The binder covers a long, largely hydrophobic face formed by the helices of a WXG100 family type VII secretion target from Nocardia. It is a 65-residue minibinder, with two helices lying along that face. Nothing here has been made or tested, so structures and binding effects alike are predictions.

Target: MSRHRVDTEALDALNAQLRGLLGFTDDQLTQIQQRMNLLHNGHGTSGPWTGDTADAARTTMDTWNAGAQKMRDGLAKMEAAGKTAHDSYTSTFAAILARLDRGPAPEGGPR

Starting binder: SNEKLKELQEEIKKYLKERKEEQKKEEEAAGGDEDPAEELMRLIKRSKKLIKDVIKFYKKYVEAL

Predicted starting complex, target first:
Amino acid sequence: MSRHRVDTEALDALNAQLRGLLGFTDDQLTQIQQRMNLLHNGHGTSGPWTGDTADAARTTMDTWNAGAQKMRDGLAKMEAAGKTAHDSYTSTFAAILARLDRGPAPEGGPR
Amino acid sequence: SNEKLKELQEEIKKYLKERKEEQKKEEEAAGGDEDPAEELMRLIKRSKKLIKDVIKFYKKYVEAL
């Protein structure tokens, strides 16, 4: 069914840009992990880092890793097959967004 | 045609440039004196918004193909 021609230069540039966006997002989450490690090891904090903020950070990182892998798989399929027929990951993305929304609102605030 | 692909590529490029500039300004303004817990919450909030935007771009990518 996917027999439409796609400009390979435009697709290559878009795929490269998307991979760059995914990498930037990875870097942002790595900064979160680095800050959590500093807080956990006591570098620059007055107490143990636990509770809602730590849960939110872990949920954010786990959610992103799952979503990023699926996006990379989709990009690789497009590059290898030259097809536009991606599997719809609509339910996976909805679950990711829902998990992100669960994590961000601790009512107790940071301790 | 592939005009949608090119438009989306430019949109993502601009978005990424803006996010990198925002990050640099926040790092300069913080100067290393921000409370570590407040910094972590700010990074988490920014990352959640970033992830939502990336998913939107990926959906546009699939739709453009």

The binder's first helix follows the target from D7 to Q28, passing L14, Q17, L21 and F24. Its second runs back from the target's L39 and W49, past I32, W64 and M71, to M78 and F93. Each mutant is built on the running best, initially the starting binder.

## Mutant 1: L50H/V54I

The L50H/V54I variant's predicted binding falls far below the running best. Binder L50 normally rests against target F24, T25 and Q28, and V54 against target L21, W64 and M71. The mutant gives no reliable pose, so its contacts cannot be read. A polar imidazole or an extra methylene could each disturb this hydrophobic stretch, and the pair does not separate them.

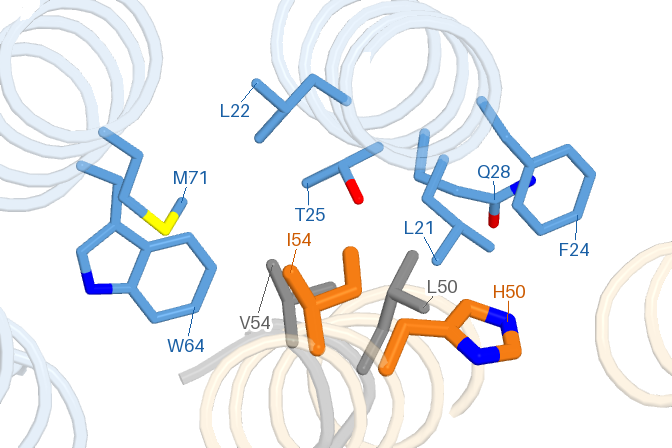
L50H/V54I near target L21, F24, W64 and M71, with old side chains gray, new ones orange and target residues blue. Only one of the repeated predictions is pictured each time, with dashes for its possible hydrogen bonds; only those that persist from model to model count as bonds in the text.

## Mutant 2: L8Q/K13Q

In silico, the L8Q/K13Q variant's affinity is on par with the running best. The new glutamines keep the old partners, target L14 for position 8 and target Q17 for position 13. Apparently neither contact strictly requires the leucine's hydrophobicity or the lysine's charge. Neither edit is kept.

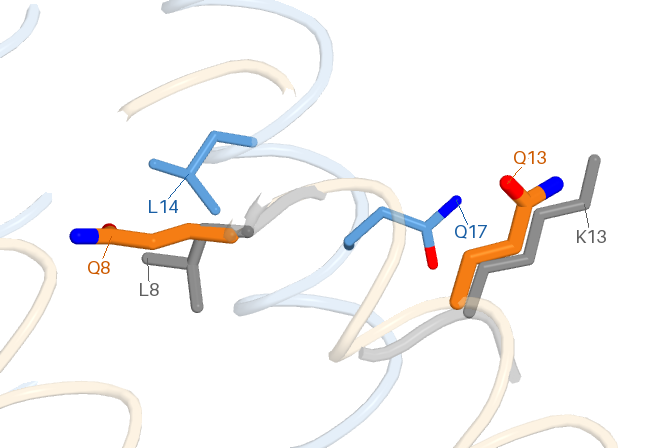
L8Q/K13Q beside target L14 and Q17.

## Mutant 3: P36A

Following P36A, the binder is predicted to bind about as strongly as before. At the start of the second helix, alanine touches target L39 just as proline does. The ring's rigidity seems to matter little, and proline stays.

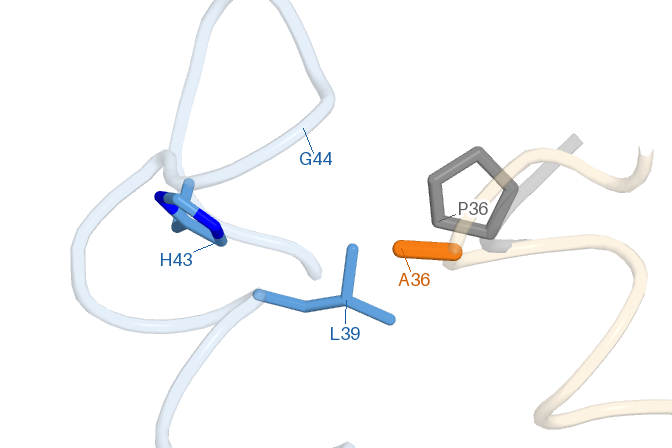
P36A with target L39, H43 and G44.

## Mutant 4: E27L

In the E27L variant, the binder's modelled hold on the target is essentially unchanged. Neither side chain makes a lasting target contact from this spot late in the first helix. Leucine presumably finds nothing to bury itself against, and it is not kept.

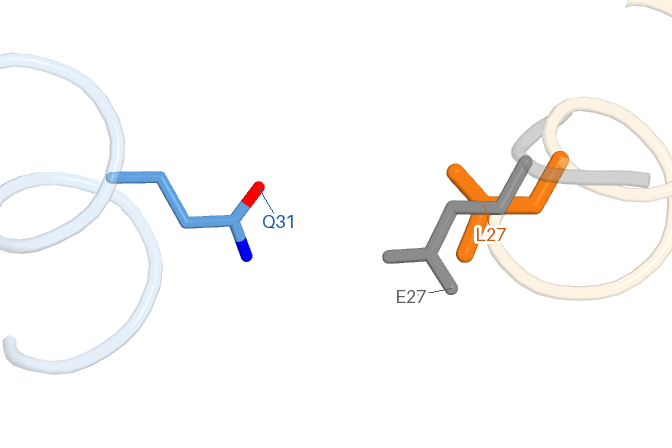
E27L near target Q31.

## Mutant 5: I51Y

I51Y yields a binder predicted to be tighter. Midway along the second helix, isoleucine contacts target W64 and L100; tyrosine retains W64, and binder K48 now meets that tryptophan too. Binder L40 gains target L39, while a few contacts elsewhere lapse. A broad aromatic ring plausibly suits the neighborhood of the indole better than a branched aliphatic chain does. This mutant becomes the running best.

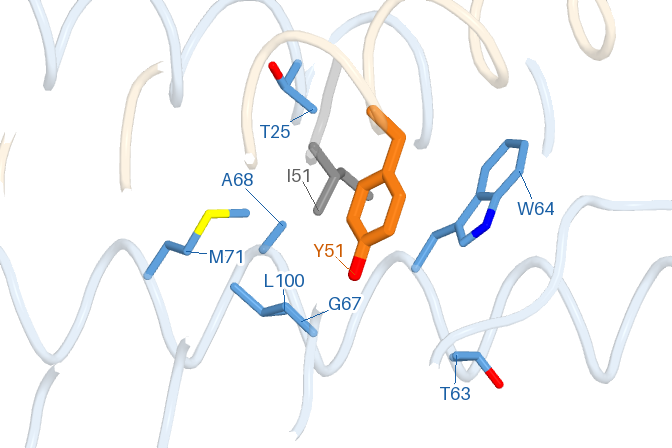
I51Y among target T63, W64, G67, M71 and L100.

## Mutant 6: A37E/Y58F

The A37E/Y58F variant's computed binding parallels the running best. Binder A37 touches target P110, whereas glutamate lies against target W49 and hydrogen-bonds to it. At binder position 58, tyrosine contacts target M71, and phenylalanine extends that to L18, L22, L75, F93 and L97. This hydrophobic pocket should suit phenylalanine, yet the pair brings no net gain and is set aside.

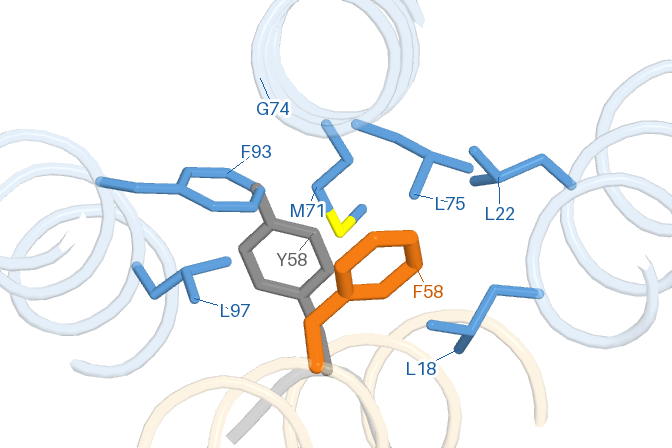
Y58F among target L18, L22, M71, L75, F93 and L97.

## Mutant 7: A37E

In silico, affinity declines with A37E alone. The glutamate gives up alanine's contact with target P110 and only grazes target L39, W49 and T53, without the hydrogen bond seen previously. A carboxylate left unpartnered near hydrophobic residues may be costly. By inference, Y58F offsets that cost in the double mutant, although it is never tried alone. Alanine stays.

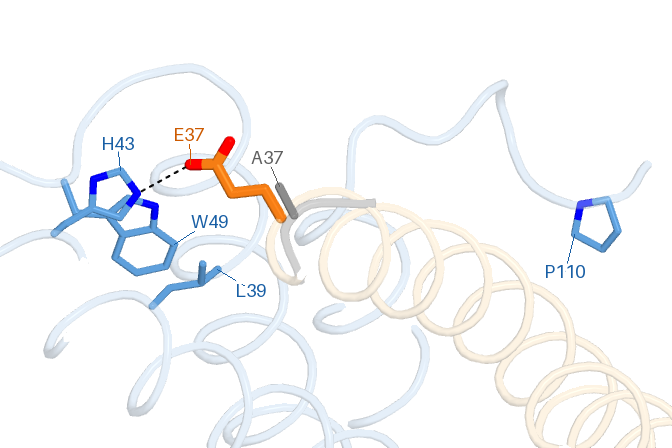
A37E near target L39, H43, W49 and P110.

## Mutant 8: Y51F

Following Y51F, the binder is expected to bind more weakly. Phenylalanine keeps tyrosine's contact with target W64 and adds T25, G67, A68, M71, I96 and L100, so the contacts do not explain the loss. Aromaticity alone seems insufficient here. The hydroxyl may influence how the ring sits, though no hydrogen bond to the target is evident. Tyrosine stays.

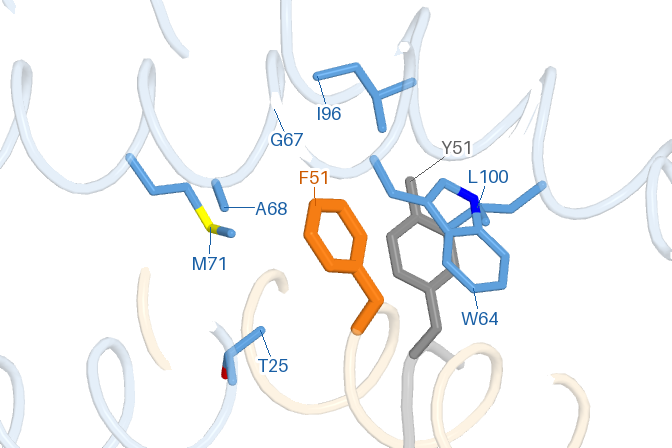
Y51F among target T25, W64, G67, A68, M71, I96 and L100.

## Mutant 9: K48V

In the K48V variant, the predicted hold on the target is much weaker. Lysine lies against target W64, while valine meets target L97 instead. Binder L50 also loses target Q28, and binder Y58 loses target M71. Lysine's long chain can cover an indole in a way that short, branched valine probably cannot, and valine is less favorable in a helix. The edit is dropped.

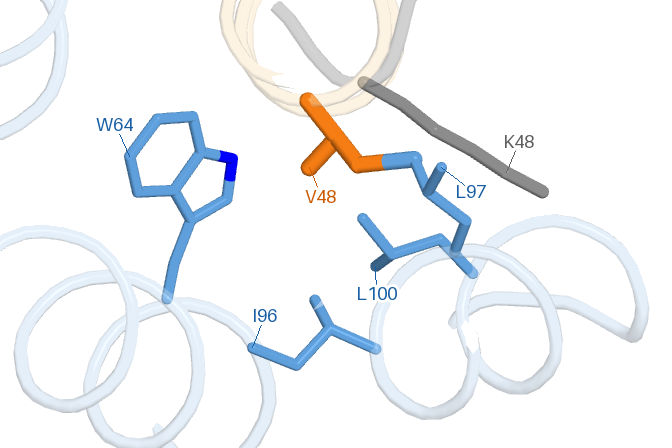
K48V with target W64, I96, L97 and L100, the old binder superposed on the new pose.

## Mutant 10: M41Y/K48V

M41Y/K48V yields a looser binder in the model. Binder M41 only brushes target G109 and P110, and tyrosine finds no consistent partner. V48 hardly reaches target W64 or M71, and binder I55 and Y58 both lose M71. The decline is milder than with K48V alone, so M41Y may soften it, but no contact of the tyrosine shows how. Neither edit is kept.

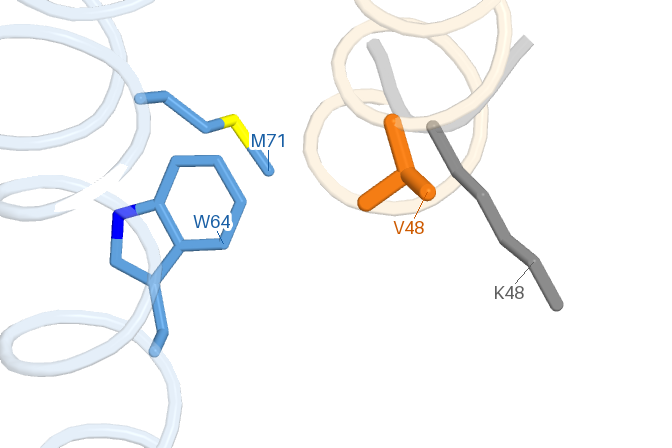
K48V near target W64 and M71, the old binder superposed on the new pose.

## Mutant 11: D35L/L40A

The D35L/L40A variant underperforms the running best in predicted binding. Binder D35, in the loop between the helices, skims target T45 and S46, and leucine there makes no stable contact. Binder L40 spans target I32, R35, M36, L39, W49 and P110, of which alanine retains only M36 and W49. Lost hydrophobic bulk is a reasonable explanation, but removing an aspartate just ahead of a helix could also contribute. Both edits are dropped.

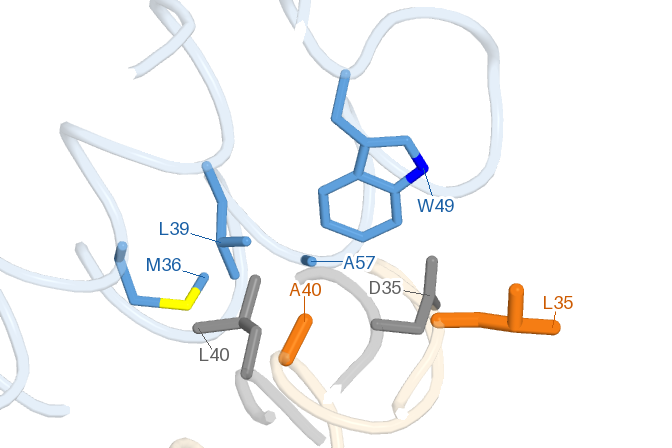
D35L/L40A with target M36, L39, W49 and A57, the old binder superposed on the new pose.

## Mutant 12: R46M

In silico, the R46M variant's affinity drops sharply. Arginine, on the second helix, hydrogen-bonds to target Q28; methionine cannot donate that bond and holds no target contact. Farther along, binder I55 and Y58 lose target M71. The polar link may therefore help set the position of the whole helix, and arginine stays.

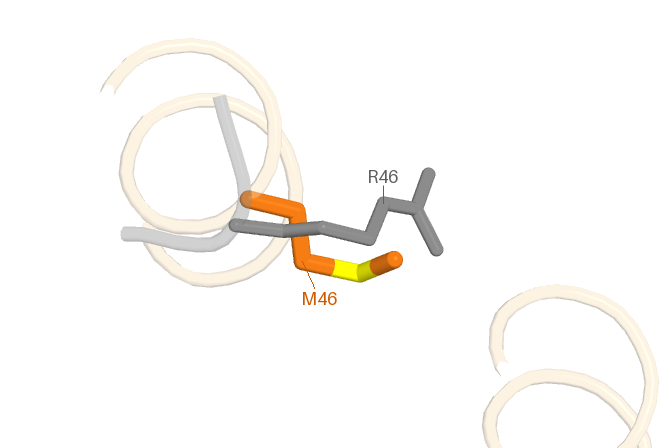
R46M, the old binder superposed on the new pose, with no target residue near enough to draw.

## Mutant 13: L8R/Y15G

Following L8R/Y15G, the binder is predicted to bind far more weakly. In the running best, binder L8 touches target L14 and binder Y15 touches target L21; the mutant cannot be placed with confidence. Position 8 accepted glutamine earlier, which casts some suspicion on glycine, since it removes a ring and tends to destabilize helices. Arginine beside a leucine could also be unfavorable, so the cause remains open. Neither is kept.

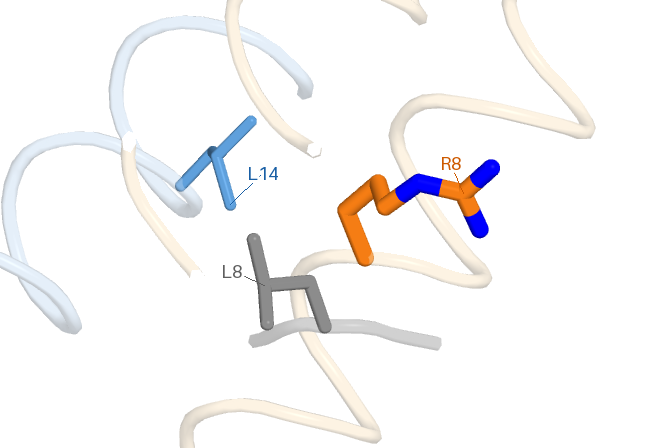
L8R beside target L14.

## Mutant 14: L50M/I55V

In the L50M/I55V variant, the computed hold is much weaker. Methionine preserves leucine's contacts with target F24, T25 and Q28 and adds W64, while valine almost loses isoleucine's contact with target M71. Binder K48 also leaves W64, and binder Q9 loses its hydrogen bond to target Q17. A change in side-chain shape at either site could shift the binder. Both edits are discarded.

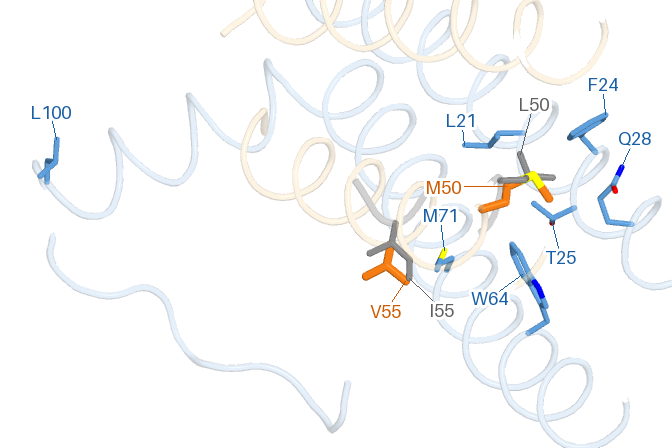
L50M/I55V among target L21, F24, T25, Q28, W64 and M71.

## Mutant 15: I44L/S47A

I44L/S47A yields a binder expected to be tighter. Leucine keeps isoleucine's contact with target I32 and gives up P106. Serine only grazes target Q28, L29, I32 and W64, whereas alanine settles against W64. Farther away, binder Y58 gains target L18 and a hydrogen bond to the backbone of target L75.

Both new residues favor helix formation, and alanine spares a hydroxyl from a largely nonpolar setting. Either effect could help, so the credit belongs to the pair. It joins I51Y in the running best.

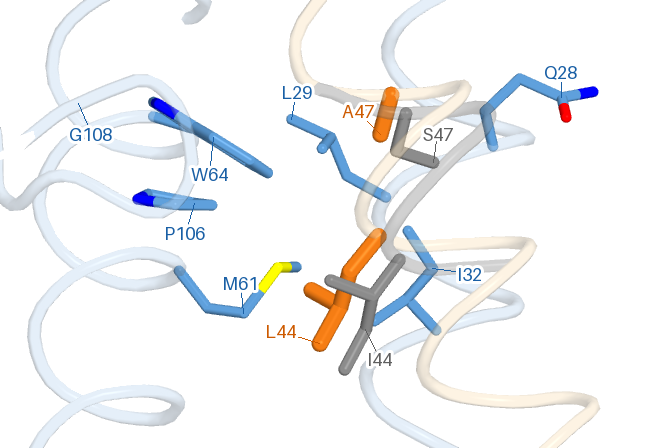
I44L/S47A near target Q28, L29, I32, W64 and P106.

## Mutant 16: Q9E

The Q9E variant's modelled binding roughly matches the running best. On the first helix, glutamate keeps glutamine's contacts with target A13, L14 and Q17 but loses the hydrogen bond to Q17. The bond from binder Y58 to the target L75 backbone also disappears, suggesting that neither is decisive. Glutamine stays.

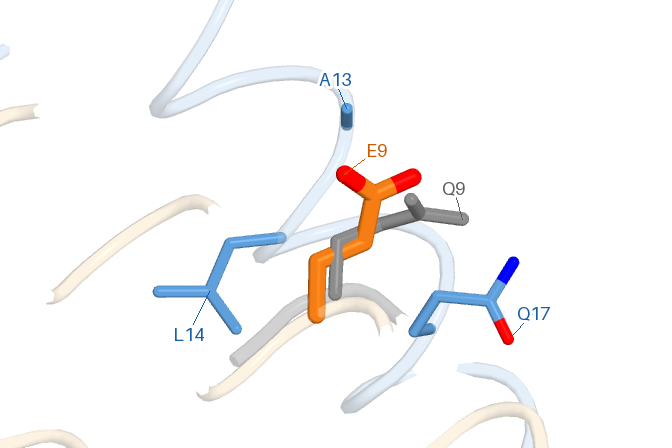
Q9E beside target A13, L14 and Q17.

## Mutant 17: K52L

In silico, K52L leaves affinity about level with the running best. Lysine, on the second helix, touches E107 in the target's tail, and leucine has no regular partner. Despite the opposite charges, that contact appears to contribute little, perhaps because the tail is mobile. The edit is not carried forward.

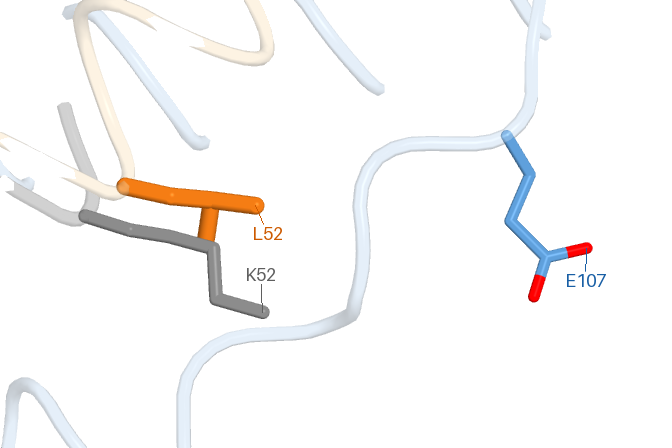
K52L near target E107.

## Mutant 18: L50Y

Following L50Y, predicted binding is much weaker. Tyrosine keeps leucine's contacts with target F24 and Q28 but loses T25. Distant contacts go too: binder L5 with target L11, K13 with target Q17, and I55 with target M71. Histidine and methionine here also fared very poorly, though each came with another edit. This single change suggests a site closely fitted to leucine, which stays.

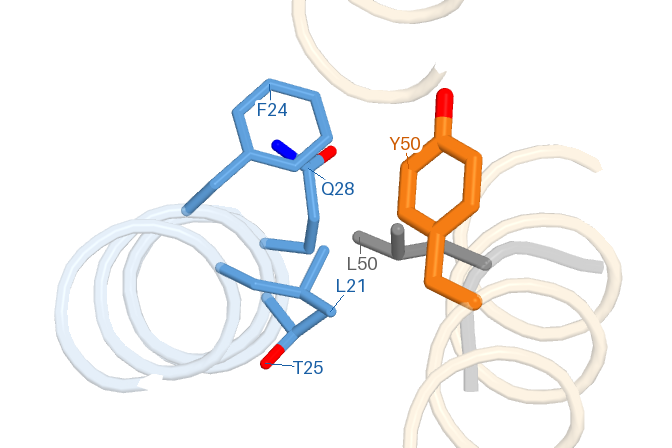
L50Y among target L21, F24, T25 and Q28.

## What the target wants

The best design overall is mutant 15, carrying I44L/S47A/I51Y. It has a confidently modelled interface and is predicted to bind far better than the starting binder.

Final binder: SNEKLKELQEEIKKYLKERKEEQKKEEEAAGGDEDPAEELMRLLKRAKKLYKDVIKFYKKYVEAL

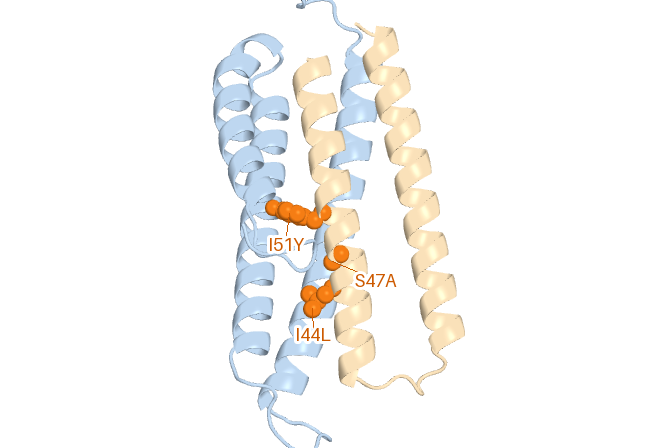
The final complex, with the target pale blue, the binder pale orange and side chains that differ from the start as orange spheres.

The predictions favor a closely fitted second helix. Around target W64, they prefer tyrosine at binder position 51, lysine's long chain at 48, and alanine at 47 together with leucine at 44 against target I32. Beside target F24 and Q28, they favor leucine at 50 and the hydrogen-bonding arginine at 46.

Hydrophobic side chains extend the modelled interface: binder L40 at target M36 and W49, V54 and I55 at target M71, and Y58 and Y61 near target L18 and L75. On the first helix, binder I12, Y15 and L16 cover target L21. These roles rest on contacts or paired edits and are less certain. Binder positions 9, 27, 36 and 52, and 8 with 13, tolerate the substitutions tried without predicted gain.

The predictions disfavor tyrosine at 50, valine at 48, methionine at 46, phenylalanine at 51 and glutamate alone at 37. Paired edits also counsel caution about shrinking binder Y15, L40 or I55. Extra hydrophobic contact does not by itself improve predicted binding; side-chain shape and well-placed polar groups appear to matter as well.